Editing a nanobody against a DUF3343 domain-containing protein

Target, a DUF3343 domain-containing protein from a Syntrophomonadaceae bacterium: MNNQADGDIGSLIKLREYGVVTFMSTSSALKAERVMKAAERTFLVIPTPREISTSCGLSLKVVPEDINEFCQILREGGVDIDGVYHLSKDGRKTEVNRLNV

Starting nanobody, numbered sequentially along the chain: QVQLQESGGGLVQAGGSLRLSCAASGTILGDWNVGWYRQAPGKQREWVAGIYRKGRKLYADFVKGRFTISRDNAKNTVFLQMNSLKPEDTAVYYCNRGGGGNGGLLGPWGKGTQVTVSS

Folding the sequences together gives this model.
Amino acid sequence: MNNQADGDIGSLIKLREYGVVTFMSTSSALKAERVMKAAERTFLVIPTPREISTSCGLSLKVVPEDINEFCQILREGGVDIDGVYHLSKDGRKTEVNRLNV
Amino acid sequence: QVQLQESGGGLVQAGGSLRLSCAASGTILGDWNVGWYRQAPGKQREWVAGIYRKGRKLYADFVKGRFTISRDNAKNTVFLQMNSLKPEDTAVYYCNRGGGGNGGLLGPWGKGTQVTVSS
């Protein structure tokens, strides 16, 4: 139904600075998607960036301003978060900072 | 029930300006990420600009500094100031809110406002 060109506010796929939330398993990532959709928050489901060392291949991408709210809603929804990261792309390089949220 | 109403369109000559408004009922637009979209006949709807709840503004590449999105919370309204208009900007313009899941919008779409730019 939606594709990123039609429905993405601020075109999340184009952002060079964004948050990434990772999960313990694919089932946790899918639960996270349902929880955040029910909360009517803005996010993308993305392949986990290769710069992040994890075994689960699905993550949520959010604007940086929404990271704290995202984590609060996920925890209240019973979703086990693996890690929370801030990514910043500068040309070919990606800076990855793990956040303590 | 949430309703969005677009207005401010019209016929202008190339180089002209228009200010579009997106007024809401049933919700407070300041609580949402809000975007402007446009659709020309026979083409897919495309994103134009967005304003995030905490104030971040983003624009499609084709805007090239010509448009400015803004929000007036007292009026529960989001605006699109369109300057240096070109014939290729001719389209019906719509606003909508994010939050529909995996990049989706909540809908429903309004009727939009027609912008026609003559050469």
């Amino acid at each position: 139904m939606n594709n990123q060109a039609d429905g993405d506010i601020g075109s999340l796929i184009k952002l060079r600075e964004y948050g990434v939330v990772t999960f313990m398993s694919t089932s946790s990532a899918l639960k996270a998607e349902r929880v955040m959709k029910a909360a009517e928050r803005t996010f993308l489901v993305i392949p986990t960036p290769r710069e992040i060392s994890t075994s689960c291949g699905l993550s949520l991408k959010v604007v940086p301003e929404d990271i704290n709210e995202f984590c609060q809603i996920l925890r209240e929804g019973g979703v086990d978060i693996d890690g929370v990261y801030h990514l910043s792309k500068d040309g070919r390089k990606t800076e990855v900072n793990r956040l303590n949220v | 029930q949430v309703q969005l109403q677009e207005s401010g369109g019209g016929l202008v000559q190339a180089g002209g300006s228009l200010r579009l408004s997106c007024a809401a009922s049933g919700t407070i637009l300041g609580d949402w990420n809000v975007g402007w979209y446009r659709q020309a006949p026979g083409k897919q709807r495309e994103w134009v600009a967005g304003i995030y709840r905490k104030g971040r503004k983003l624009y499609a590449d084709f805007v090239k500094g010509r448009f400015t999105i803004s929000r007036d919370n007292a009026k529960n309204t989001v605006f699109l100031q369109m300057n240096s208009l070109k014939p290729e900007d001719t389209a019906v313009y719509y606003c909508n809110r994010g939050g529909g899941g995996n990049g989706g919008l909540l809908g429903p779409w309004g009727k939009g406002t027609q912008v026609t730019v003559s050469s």

All structures and binding effects here come from computed models of the complex, not from measurements.

What does the nanobody edit R53A, in CDR2, do?

Prediction: It is computed to be highly unfavorable. The binder's Arg53 forms salt bridges with target Asp66 and Glu69, despite lying near the target's positive Arg41. With alanine, no reliable binding arrangement emerges, plausibly because a methyl group cannot pair with those acidic side chains.

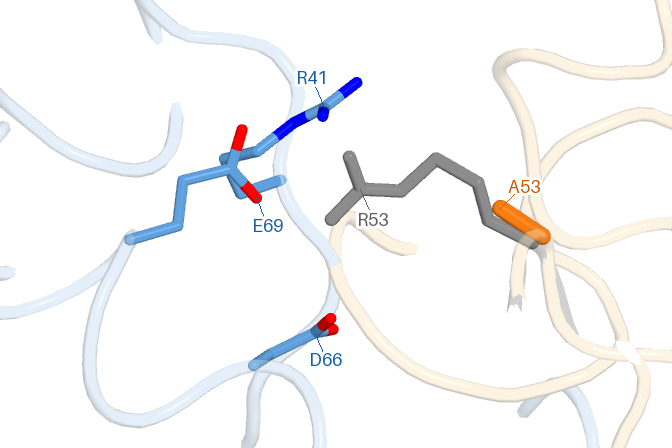
R53A overlaid on the parent pose, with the old side chain gray, the new one orange, and target Arg41, Asp66 and Glu69 blue. Each close-up shows one of several predicted models, with close polar atoms joined by dashes; a bond that most other predictions lack is treated as absent in the text.

How does G99I, in CDR3, fare?

Prediction: This variant underperforms badly in silico. The binder's Gly99 lightly brushes target Lys37, Glu40, Arg41 and Thr42, and the isoleucine version cannot be placed with confidence. The loop may need glycine's small size or backbone freedom here.

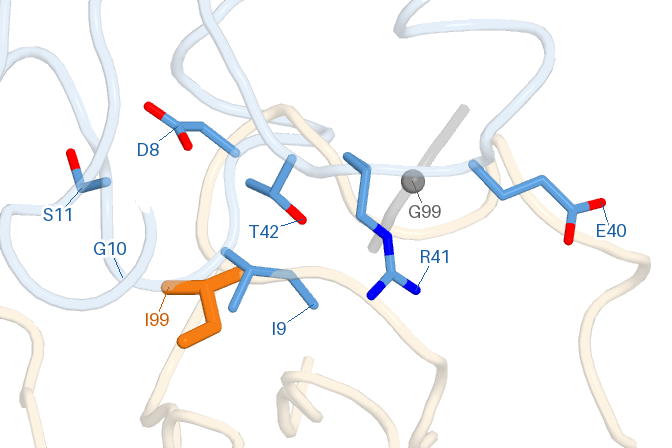
G99I overlaid on the parent pose, with target Asp8 to Ser11 and Glu40 to Thr42.

What follows from V34T+G99H+G101Y?

Prediction: The predicted effect is strongly negative. In the parent sequence, Val34 of CDR1 grazes target Ile9, while CDR3's Gly101 grazes target Lys37 and Phe43. The variant has no dependable pose. Bulky rings replacing Gly99 and Gly101 could distort the loop, but the effects of the edits cannot be separated.

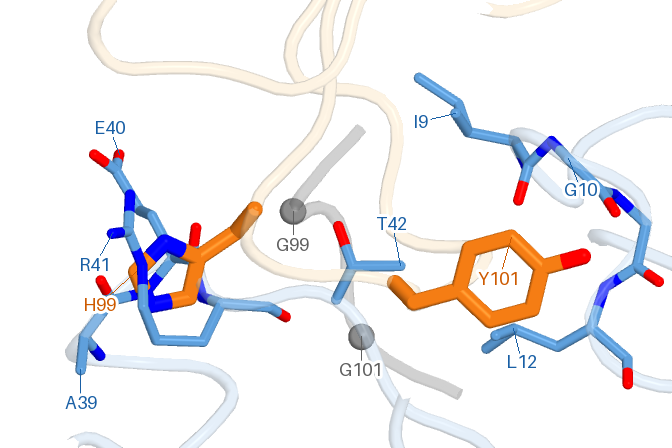
G99H+G101Y overlaid on the parent pose, with target Ile9 to Leu12 and Ala39 to Thr42.

What happens with W32Y, in CDR1?

Prediction: It is predicted to strengthen binding. The binder's Trp32 rests against target Glu40. Tyrosine keeps that packing and adds a hydrogen bond to the same residue, while the backbone of binder Asp31 gains one to target Arg41. A ring bearing a hydroxyl seems well suited to this acidic neighbor. W32Y joins the parent sequence.

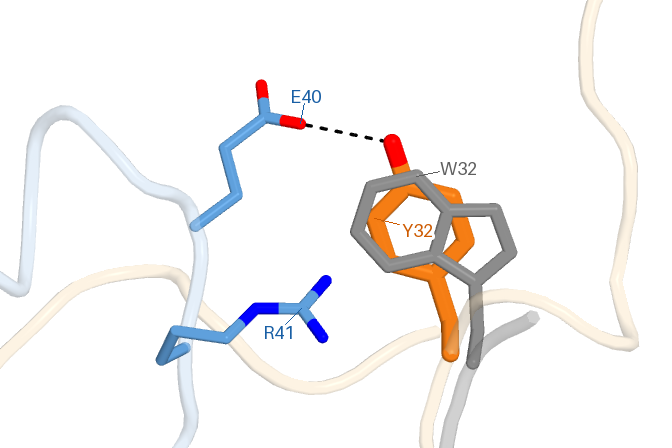
W32Y beside target Glu40 and Arg41.

How does L106P, in CDR3, compare with the parent sequence?

Prediction: It is predicted to be very damaging. The binder's Leu106 also lies against target Glu40, whereas proline makes no lasting contact. Binder Tyr37 gains a hydrogen bond to the backbone of target Asp8, and binder Arg97 a salt bridge with Glu40, but these apparently cannot offset the lost packing or proline's constraint on the loop.

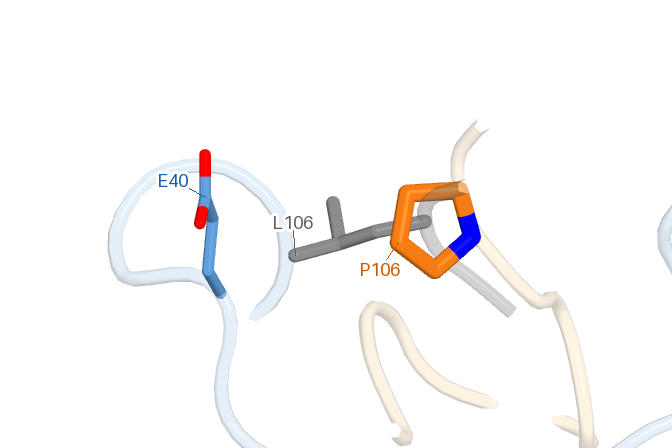
L106P beside target Glu40.

What is the effect of R53K?

Prediction: Lysine is predicted to weaken binding greatly. It keeps the salt bridge to target Glu69, loses the one to Asp66 and remains near the like charge of Arg41. The binder's Asp31 also loses its bond to Arg41, and its Tyr32 and Asn102 stop packing against target Glu40 and Val45, although its Arg56 gains a salt bridge with target Glu17. Positive charge alone seems insufficient, and arginine's broad guanidinium group may be needed to span the acidic patch.

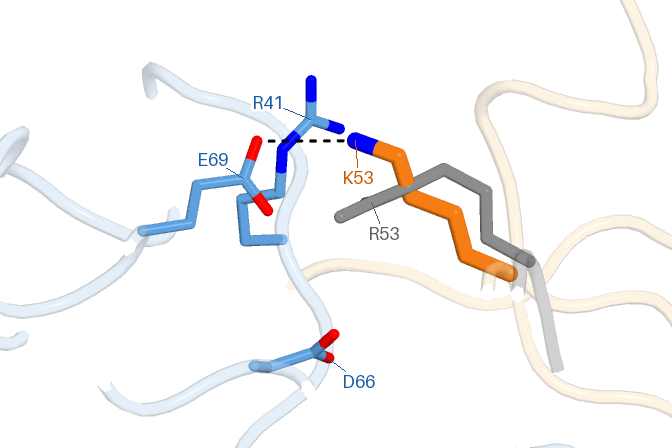
R53K with target Arg41, Asp66 and Glu69.

How does D31V+Y52F+G99A fare?

Prediction: The combination is computed to be very unfavorable. In the parent sequence, Asp31 bonds through its backbone to target Arg41, and CDR2's Tyr52 leans on target Val63. No trustworthy pose is found for the variant. Replacing Gly99 is a suspect, given G99I, but the other edits may contribute.

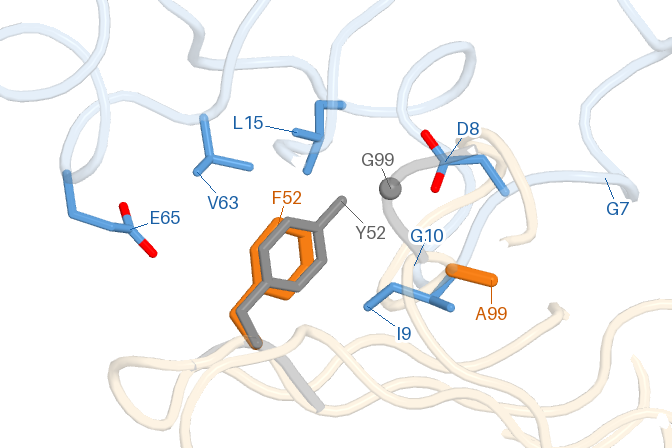
Y52F+G99A overlaid on the parent pose, with target Gly7 to Gly10, Leu15, Val63 and Glu65.

What does G35L, in CDR1, do?

Prediction: Its predicted effect is sharply negative. The binder's Gly35 only just reaches target Ile9, and with leucine the arrangement of the complex becomes uncertain. There may be too little room for a large hydrophobic side chain.

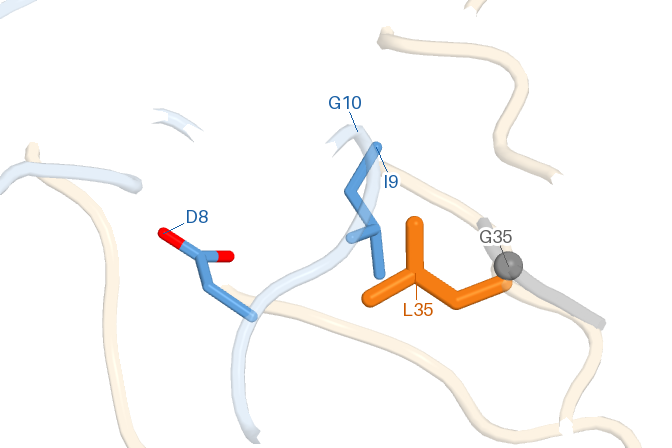
G35L overlaid on the parent pose, near target Asp8, Ile9 and Gly10.

What comes of G98R, in CDR3?

Prediction: It underperforms by a wide margin in silico. The binder's Gly98 skims target Asp8, Ile9, Glu40 and Thr42. Those acidic residues might seem inviting for arginine, yet no convincing complex results, which suggests that fit or loop shape outweighs charge matching here.

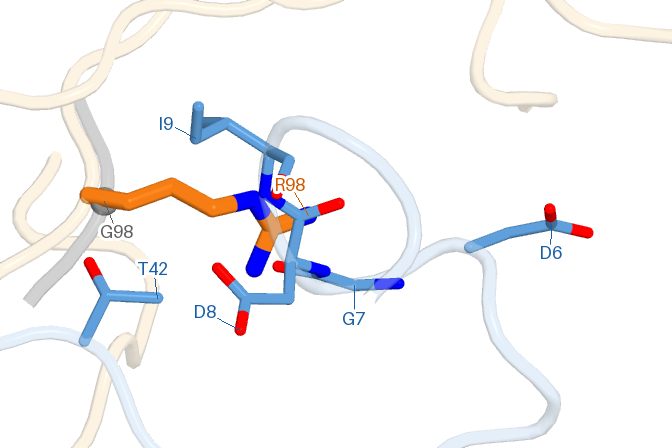
G98R overlaid on the parent pose, with target Asp6 to Ile9 and Thr42.

How does G103Q, in the same loop, affect the design?

Prediction: It is predicted to weaken binding substantially. The binder's Gly103 forms main-chain hydrogen bonds with the backbones of target Asp8 and Phe43. Glutamine trades these for a hydrogen bond to target Lys37. Glycine probably allows a close approach between backbones that a side chain obstructs.

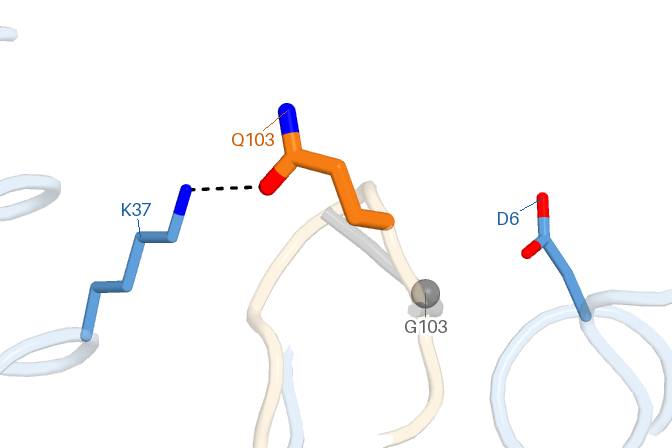
G103Q with target Asp6 and Lys37, the parent binder overlaid on the variant's pose.

What happens with Y52F+L58Y+N102G?

Prediction: The predicted effect is negative. In CDR2, Phe52 keeps contact with target Val63 and adds Ser11 and Leu12, while the binder's Tyr58 meets target Leu15 as leucine does. Binder Asn33 gains packing against target Thr42. In CDR3, however, Asn102's packing and hydrogen bond to the backbone of target Val45 disappear, leaving glycine in faint contact with target Ile9, Phe43 and Leu44. That loss is a plausible cause, though N102G is not tested alone.

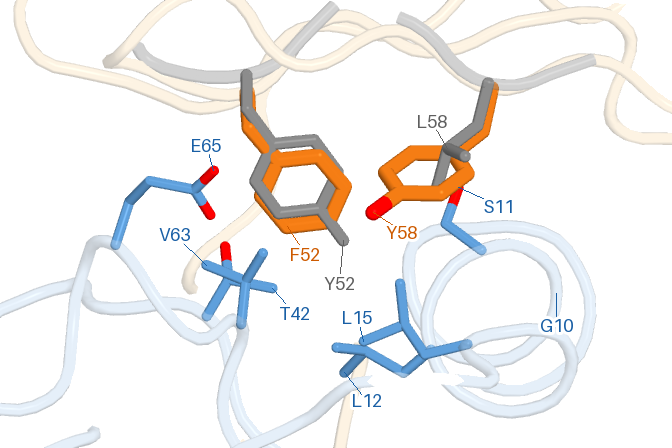
Y52F+L58Y among target residues including Ser11, Leu12, Leu15 and Val63.

What is the effect of L105R, in CDR3?

Prediction: This edit is predicted to be severely damaging. The binder's Leu105 sits against target Gly7 and Asp8. Arginine finds no stable partner, and the binder shifts, pulling its Leu106 off target Glu40. New contacts from binder Tyr52 to target Ser11, and from binder Arg56 to target Glu17 and Pro64, do not compensate. Nonpolar packing appears to suit this spot despite the nearby acid.

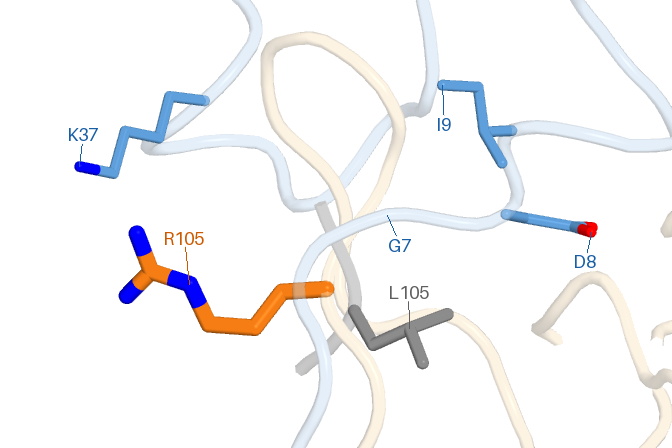
L105R with target Gly7, Asp8, Ile9 and Lys37.

How does L58I compare with the parent sequence?

Prediction: It is predicted to be tolerated, with essentially no change. Isoleucine gives up leucine's contact with target Leu15, while binder Tyr37 and Leu105 gain packing against target Asp8 and Ile9, respectively. Either these changes balance or the lost contact contributes little. The edit is not carried forward.

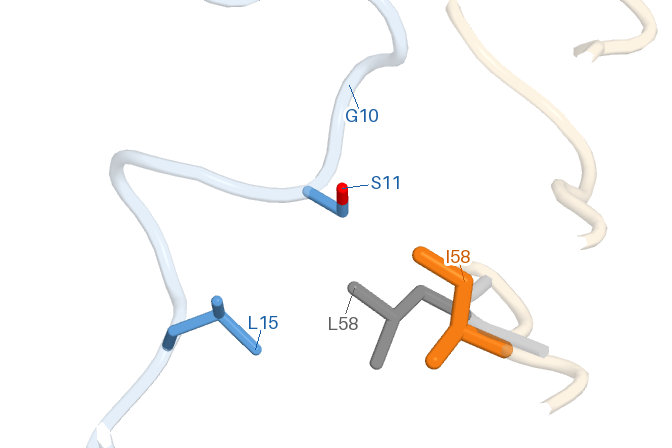
L58I near target Gly10, Ser11 and Leu15.

What does G100L, in CDR3, do?

Prediction: It is computed to be strongly unfavorable. The binder's Gly100 has only a glancing contact with target Lys37, yet the variant cannot be positioned reliably. So slight a contact does not explain the result, and a change in loop shape is one possibility.

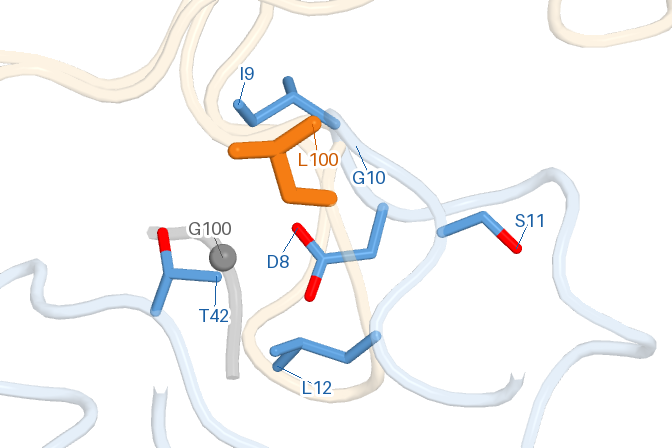
G100L overlaid on the parent pose, with target Asp8 to Leu12 and Thr42.

What follows from Y52W?

Prediction: The predicted effect is about neutral. Tryptophan retains tyrosine's packing against target Val63 and extends to Ser11 and Leu12. The site seems to accommodate a larger ring, but the added contact brings no clear benefit, and the parent sequence keeps Tyr52.

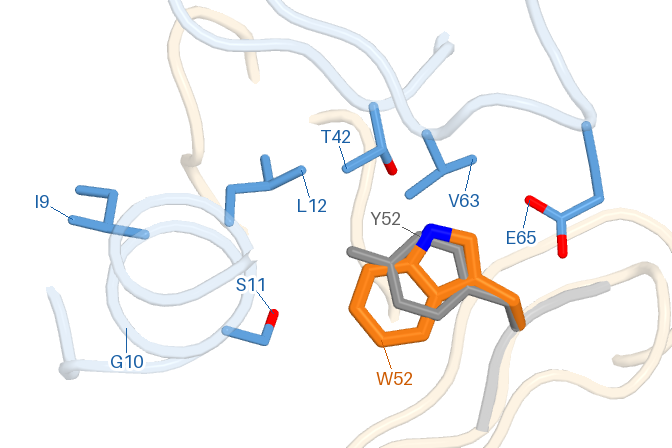
Y52W among target residues including Ser11, Leu12 and Val63.

How does Y32P fare?

Prediction: It underperforms heavily in silico. Proline loses both the packing and the hydrogen bond to target Glu40. Hydrogen bonds from binder Asp31 to target Arg41, and from binder Lys54 to the backbone of target Glu65, also vanish. Besides removing the aromatic ring, proline may reshape CDR1.

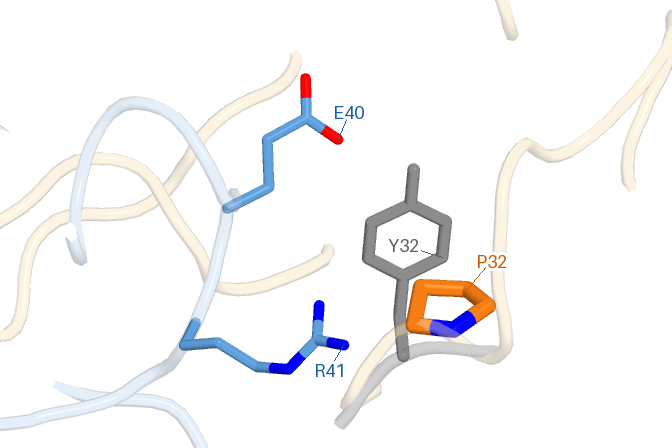
Y32P beside target Glu40 and Arg41.

What comes of N33Q+G35S+L58V?

Prediction: Together these edits are predicted to be advantageous. The binder's Asn33 packs against target Ile9 and hydrogen-bonds to Thr42, whereas the longer glutamine bonds to target Asp8 and Ser11 and rests on Thr42. Binder Ser35 and framework Tyr37 also bond to Asp8, and binder position 58 moves from target Leu15 to Lys14. Binder Trp47 gains packing on that lysine, and binder Tyr52 a hydrogen bond to the backbone of target Ser11, although binder Lys54 loses its bond to target Glu65.

The polar network around target Asp8 is a likely source of the gain, but no single edit can be credited. The contrast with G35L suggests that position 35 has room for a small polar group. All three edits enter the parent sequence.

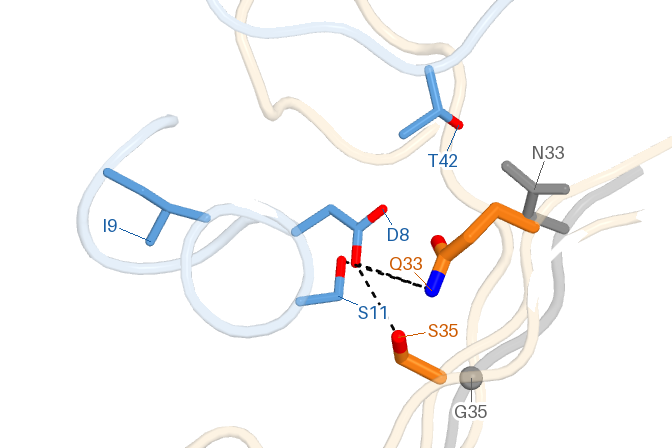
N33Q+G35S with target Asp8, Ile9, Ser11 and Thr42.

What happens with Y52R+G101L+L106V?

Prediction: This variant is predicted to weaken binding drastically. In the parent sequence, Tyr52 hydrogen-bonds to target Ser11 and nestles against Ser11, Leu15 and Val63. Binder Gly101 brushes target Lys37 and Phe43, and binder Leu106 contacts target Glu40. No credible pose remains after the edits. Charge in a partly hydrophobic site, bulk in CDR3 and a shorter side chain at 106 could each contribute.

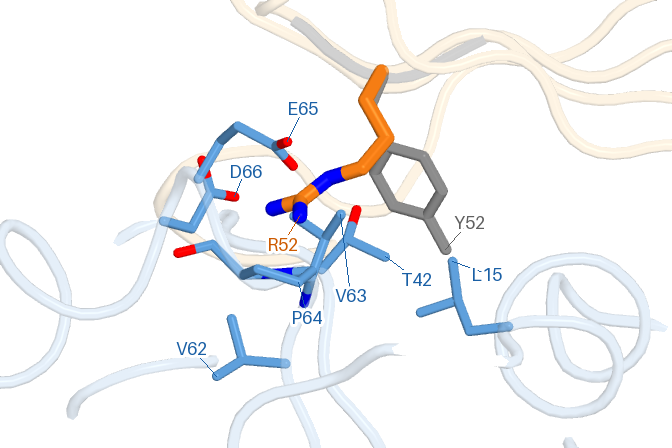
Y52R overlaid on the parent pose, with target Leu15, Thr42 and Val62 to Asp66.

The best design overall carries W32Y+N33Q+G35S+L58V. It far outperforms the starting nanobody in silico, and its interface is predicted with confidence.

Its sequence: QVQLQESGGGLVQAGGSLRLSCAASGTILGDYQVSWYRQAPGKQREWVAGIYRKGRKVYADFVKGRFTISRDNAKNTVFLQMNSLKPEDTAVYYCNRGGGGNGGLLGPWGKGTQVTVSS

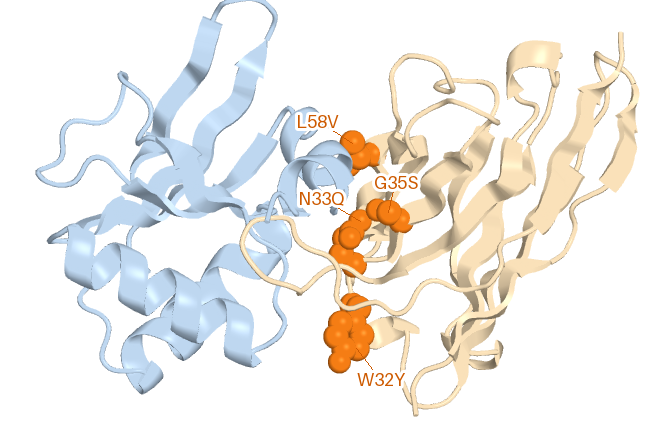
The whole final complex, with the target pale blue, the binder pale orange and the side chains that differ from the start as orange spheres.

Against this target, the predictions favor hydrogen-bonding side chains in and beside CDR1: Tyr32 facing target Glu40, and Gln33, Ser35 and Tyr37 as a group around target Asp8. In CDR2 they favor arginine at 53 for target Asp66 and Glu69, and an aromatic ring at 52 against target Val63, while position 58 appears more forgiving. Binder Arg56 pairs with target Glu17 and Glu65, and framework Trp47 and Asp61 meet target Lys14 through packing and a salt bridge, though no edit tests these positions.

In CDR3, the predictions favor keeping the glycines at 98 to 100 and at 103, and probably Gly101 and Asn102, the latter bonded to the backbone of target Val45. They also favor leucines at 105 and 106, lying against the target's Gly7 and Asp8 and its Glu40, respectively. The changes to avoid are bulk at the CDR3 glycines or at position 35, proline at 32 or 106, alanine or even lysine at 53, and arginine at 98 or 105, however attractive the nearby acidic residues look.